User: A methionine sits on a helix of the FeoA domain protein from Eubacterium, beside a strand that a minibinder can pair with. These are the sequences.

Target: MKKLPLSCVPIGAVGFVDCVADISSKKRLVEMGFTKKARVIPLHISPGGDPVAYFVKGVVIAVRHEDAENILVTIGEE

Starting minibinder: MSIMEEALEKFSRYLDDYESGKISLSEFKSLLYDLARDLRRRGESIKKFIDLALEIIAKKGASIVVLPPGPEANAYLDQ

How do they fit together?

Model: That methionine, target M32, touches binder L25, I64 and V66. The binder's strand makes backbone hydrogen bonds with target V60 and A62, its third helix lies against target H44, S46, P47 and P51, and its fourth covers target I41, L43 and F55. All the structures and outcomes here are computed, not measured.

User: What does L54I do in the third helix?

Model: The modelled interface deteriorates sharply. Isoleucine keeps leucine's contact with target S46 and adds target P51, but binder S63 and E72 lose hydrogen bonds to target R28 and H44. Branching next to the backbone may sit poorly in this helix and shift the binder. The starting design remains the current lead.

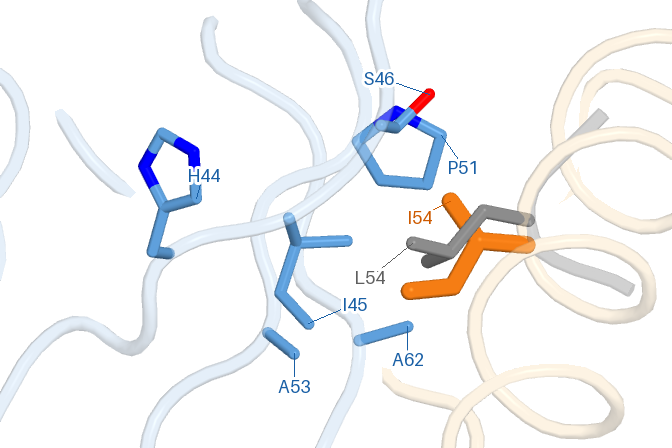
L54I, with the old side chain in gray, the new one in orange, and target H44, I45, S46, P51, A53 and A62 in blue. Here and below, any dashes link polar atoms that lie close in one sampled model; some don't hold up in repeat predictions, and the text doesn't count them.

User: And A62V, in the loop before the binder's strand?

Model: The score is essentially unchanged. Alanine and valine both only graze target R64, so the added bulk seems to find little to press against. The substitution is not kept.

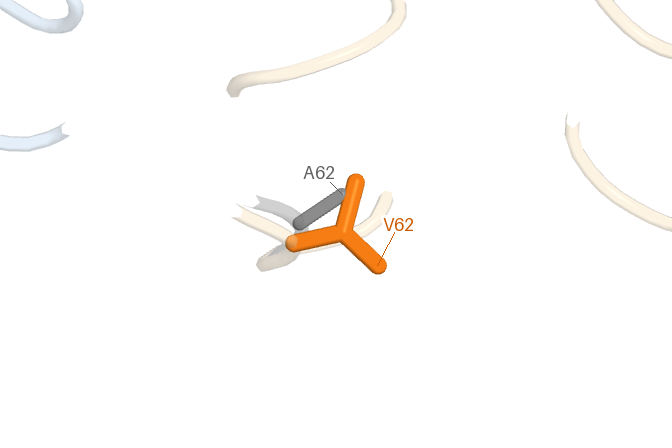
A62V on the binder, with no target residue near enough to draw.

User: What about V65F, within that strand?

Model: It brings a large predicted loss. Binder V65 pairs with target A62 through its backbone, whereas the mutant cannot be placed reliably on the target. The ring may be too bulky, though there are no dependable contacts to confirm that.

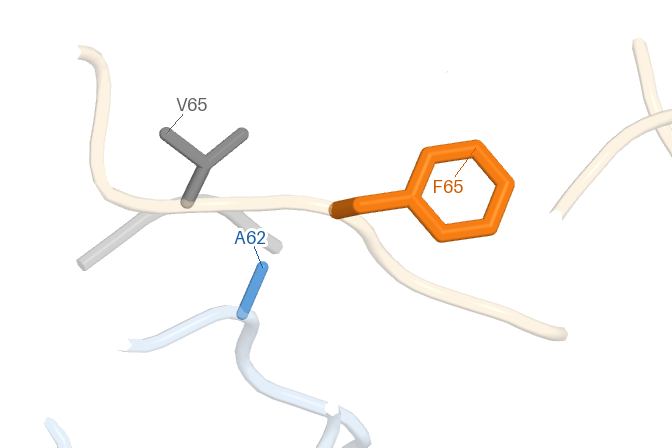
V65F laid onto the earlier design's pose, beside target A62.

User: How does V65A compare with the current lead?

Model: It is far inferior by the score. The backbone bond to target A62 survives, but binder S63 loses its hold on target R28 and R64. Since both a larger and a smaller residue fare badly, valine's size and preference for strands probably help position this segment.

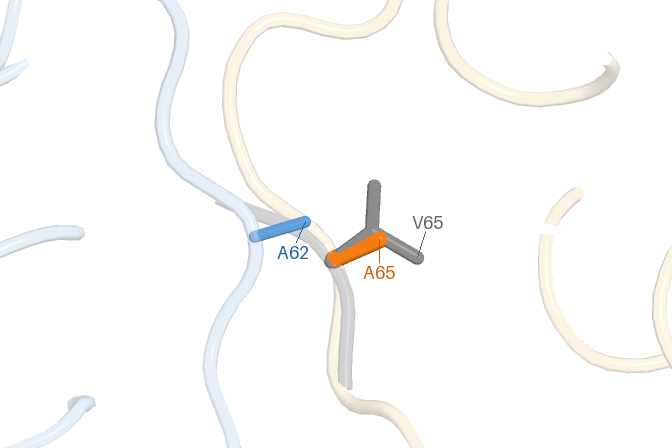
V65A beside target A62.

User: What happens with L25M, in the second helix?

Model: The modelled interface holds about level. Leucine rests against target M32, while the more flexible methionine only brushes it, apparently at little cost. The current lead keeps its leucine.

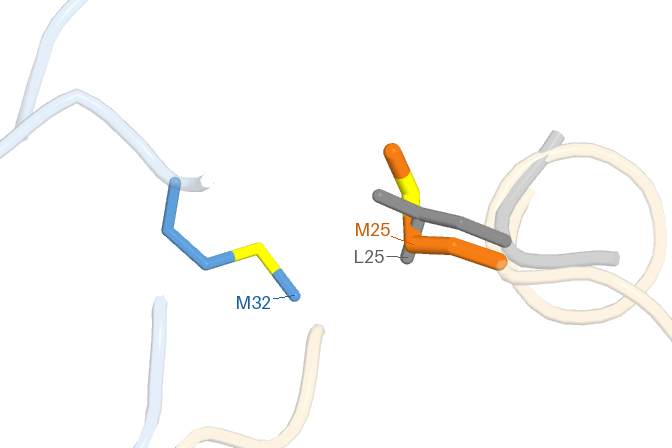
L25M beside target M32.

User: And L67F, further along the binder's strand?

Model: The predicted loss is large. Binder L67 makes a backbone bond with target V60 and nestles against target V60 and A62. With phenylalanine, no trustworthy arrangement of the complex emerges. A rigid ring may not fit where the strands meet.

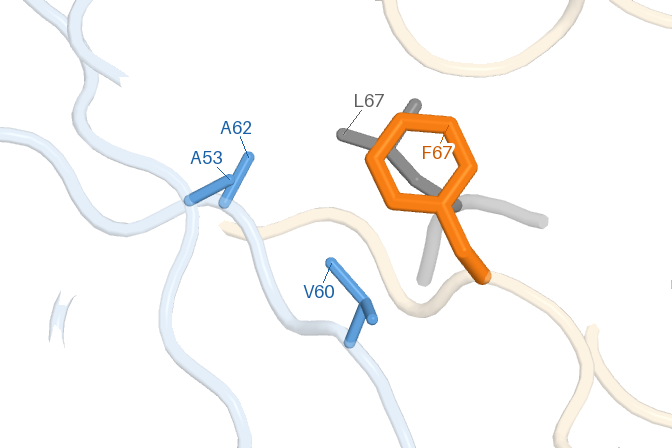
L67F with target A53, V60 and A62.

User: What does A62P do to the binder?

Model: The modelled interface deteriorates badly. Where alanine hardly reaches target R64, proline's backbone hydrogen-bonds to it, as do those of binder I57 and A58. However, binder S63 loses its bonds to target R28 and R64, and binder I57 leaves target P51. Proline's restricted backbone probably reshapes the loop.

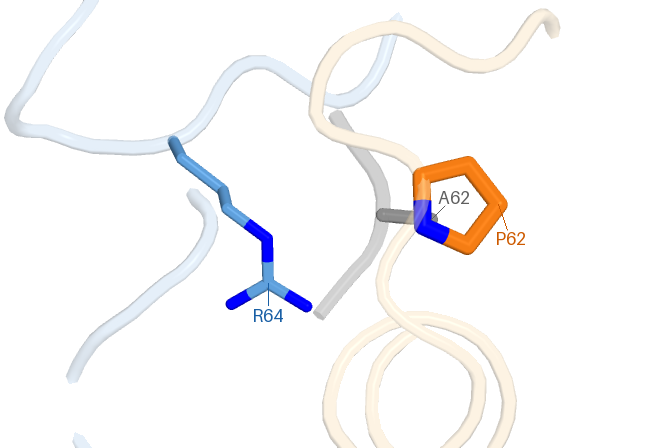
A62P beside target R64.

User: How about D51V, in the third helix?

Model: The modelled interface improves. Aspartate hydrogen-bonds to target H44 and touches target P47, and valine keeps only the latter contact. Nearby, binder I50 now meets target H44, and binder L54 reaches target I45 and A62. This nonpolar packing seems to outweigh the lost polar links, which include the salt bridge from binder E19 to target R28. The D51V mutant becomes the current lead.

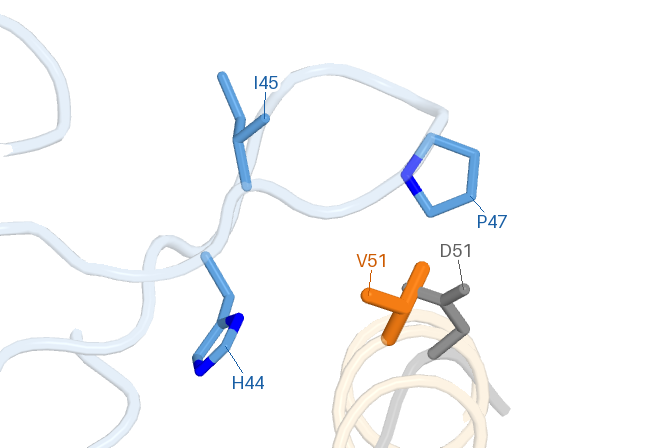
D51V with target H44, I45 and P47.

User: What does adding L25F do?

Model: It gives a predicted gain. Like leucine, phenylalanine lies against target M32, although binder V66 loses its contact there. Aromatic rings often pair well with methionine, and the broad face may cover it better than leucine or methionine does. The current lead is now D51V+L25F.

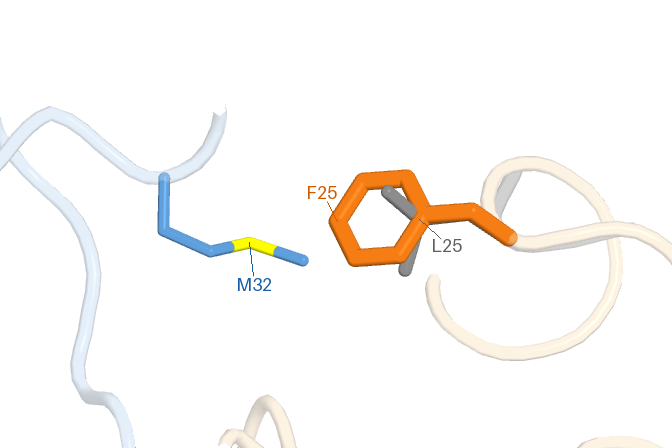
L25F beside target M32.

User: And E72V, in the fourth helix?

Model: By the score, this mutant is far inferior. Glutamate stretches across target L43 and H44, while valine makes no lasting contact, probably because it is too short. Binder I50, V51 and L54 also lose contacts with target H44, P47 and I45, suggesting a disturbance that spreads to the third helix.

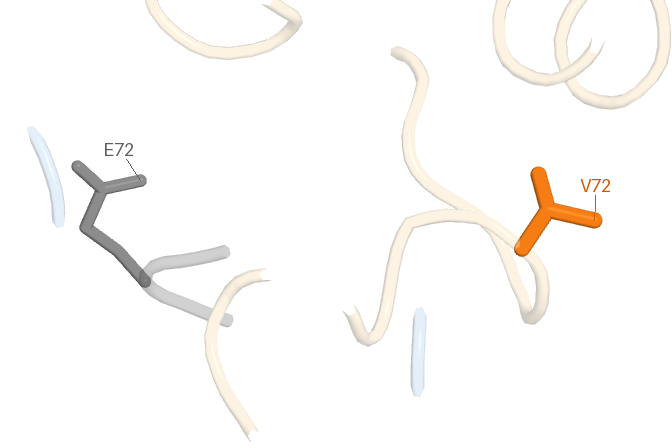
E72V with the old binder laid onto the new pose and no target residue near enough to draw.

User: What about Y33F, in the second helix?

Model: There is a predicted loss. Tyrosine only skims target V59, and without the hydroxyl no consistent contact remains. So faint a contact does not readily explain the result.

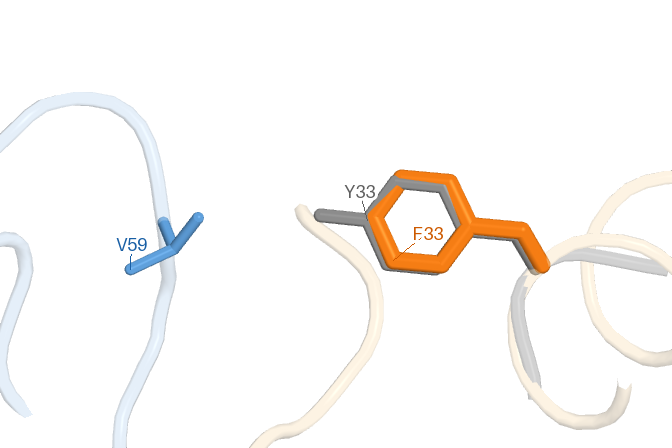
Y33F beside target V59.

User: How does S63W fare, just before the strand?

Model: The modelled interface deteriorates greatly. Serine hydrogen-bonds to target D67 and the backbone of target R64, while its own backbone bonds to target R28. Tryptophan leans on both arginines but makes none of those bonds, and the third helix loses packing. This polar spot appears to suit a small hydrogen-bonding residue.

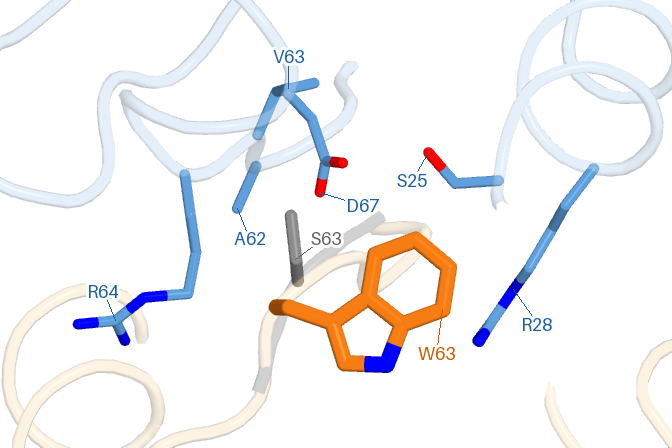
S63W with target S25, R28, A62, V63, R64 and D67.

User: And A58V, in the third helix?

Model: A large predicted loss follows. Alanine sits at the fringe of target D50, P51 and R64. Valine presses on target P51, but binder I57 loses that same contact and binder L54 leaves target I45. The extra bulk may wedge the helix away.

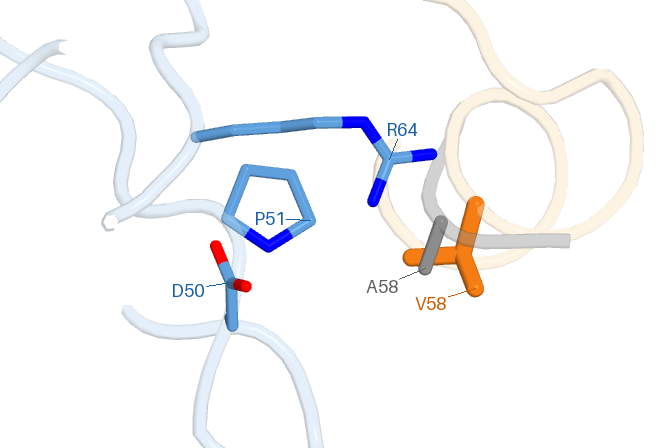
A58V with target D50, P51 and R64.

User: What does I64K do in the strand?

Model: It is much inferior by the score. Lysine retains isoleucine's contacts with target R28, L29 and M32 and its backbone bond to target A62, and adds a contact with target S25 and a salt bridge to target D67. Yet binder L54 leaves target A62, and binder S63 loses its bond to target R28. Placing a charge against a largely nonpolar patch may cost more than the salt bridge returns.

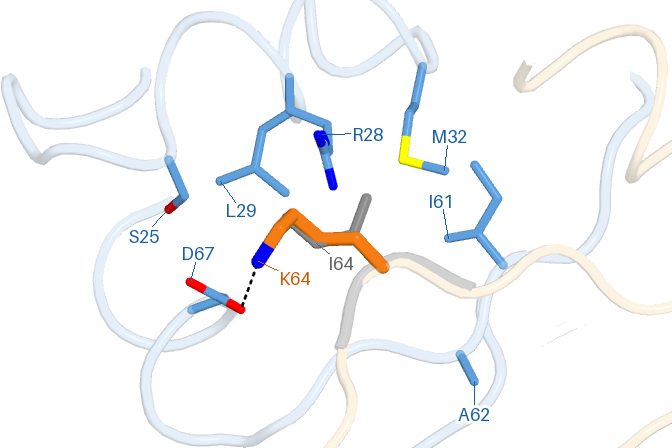
I64K with target S25, R28, L29, M32, I61, A62 and D67.

User: And P69A, in the loop after the strand?

Model: The modelled interface deteriorates markedly. Alanine settles against target V60, which proline scarcely reaches, but binder E72 parts from target L43, and binder Y76 and Q79 lose contacts with target R39. Proline's rigidity may help aim the fourth helix.

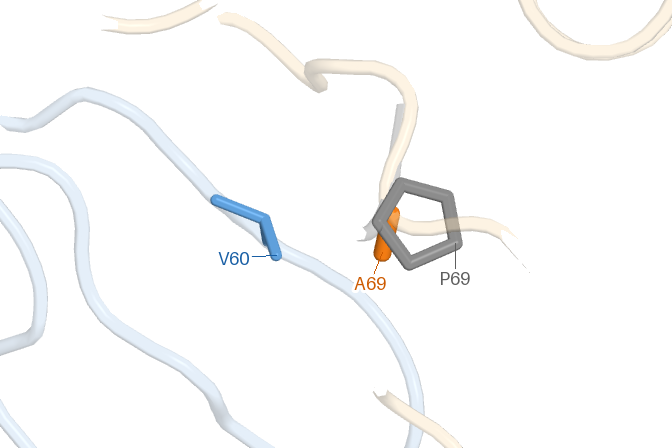
P69A beside target V60.

User: What comes of L67S?

Model: The result is a heavy predicted loss. Serine preserves leucine's backbone pairing and contact with target V60 and adds a hydrogen bond to that residue's backbone. Meanwhile, binder I50, V51 and L54 lose contacts with target H44, P47 and I45. The extra bond seems a poor replacement for leucine's nonpolar bulk.

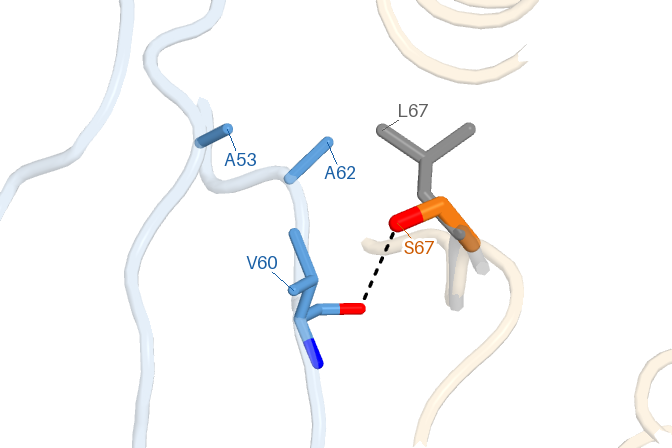
L67S with target A53, V60 and A62.

User: And L67M?

Model: The score puts it far below the current lead. Methionine meets target V60 as leucine does, but the third helix rearranges: binder I50 moves from target H44 to V60, and binder V51 from target P47 to H44. Taken with phenylalanine and serine, this suggests that leucine's particular shape matters as well as its nonpolar character.

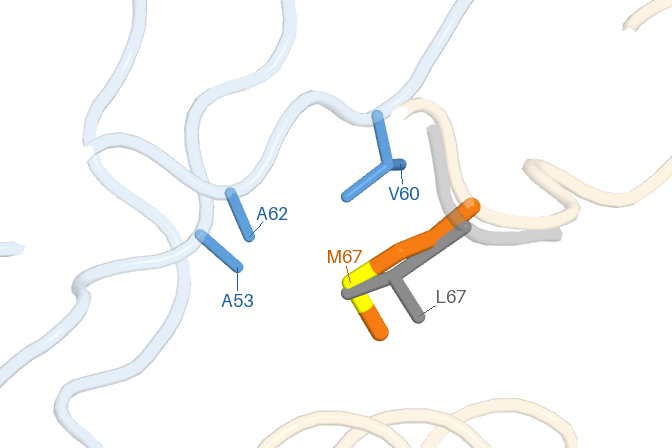
L67M with target A53, V60 and A62.

User: Which design is best overall?

Model: D51V+L25F, which is far superior to the starting design by the score and has a confidently predicted interface.

Its sequence is: MSIMEEALEKFSRYLDDYESGKISFSEFKSLLYDLARDLRRRGESIKKFIVLALEIIAKKGASIVVLPPGPEANAYLDQ

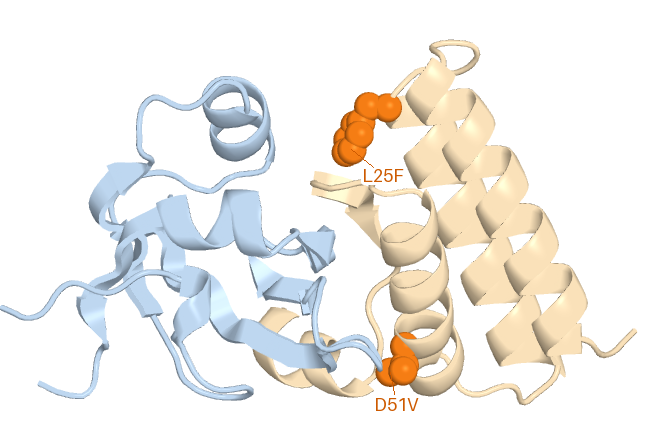
The whole final complex, with the target in pale blue, the binder in pale orange, and the side chains from D51V+L25F as orange spheres.

User: What does this target want from a binder?

Model: The predictions favor a strand paired with the backbone of target V60 and A62, carrying closely fitted nonpolar side chains. Binder I64 faces target R28, L29 and M32, binder V65 appears to support the strand, and binder L67 rests on target V60. Just before the strand, they favor the small, polar binder S63, bonded to target R28, R64 and D67.

Around this core, they favor an aromatic ring at binder position 25 against target M32, and valine over aspartate at binder position 51 against target P47. Binder L54 spreads over target H44, I45, S46 and their neighbors, with a small alanine further along at binder position 58. The long binder E72 reaches target L43 and H44, and binder P69 and Y33 are worth retaining despite little direct contact. Binder A73, Y76 and L77 cover target F55, though no mutant tests them.

The predictions argue against resizing binder V65 or L67, adding bulk at binder 58 or 63, and placing isoleucine at binder 54, proline at binder 62 or lysine at binder 64. They favor preserving the fit across the whole site over gaining a hydrogen bond or salt bridge at its expense.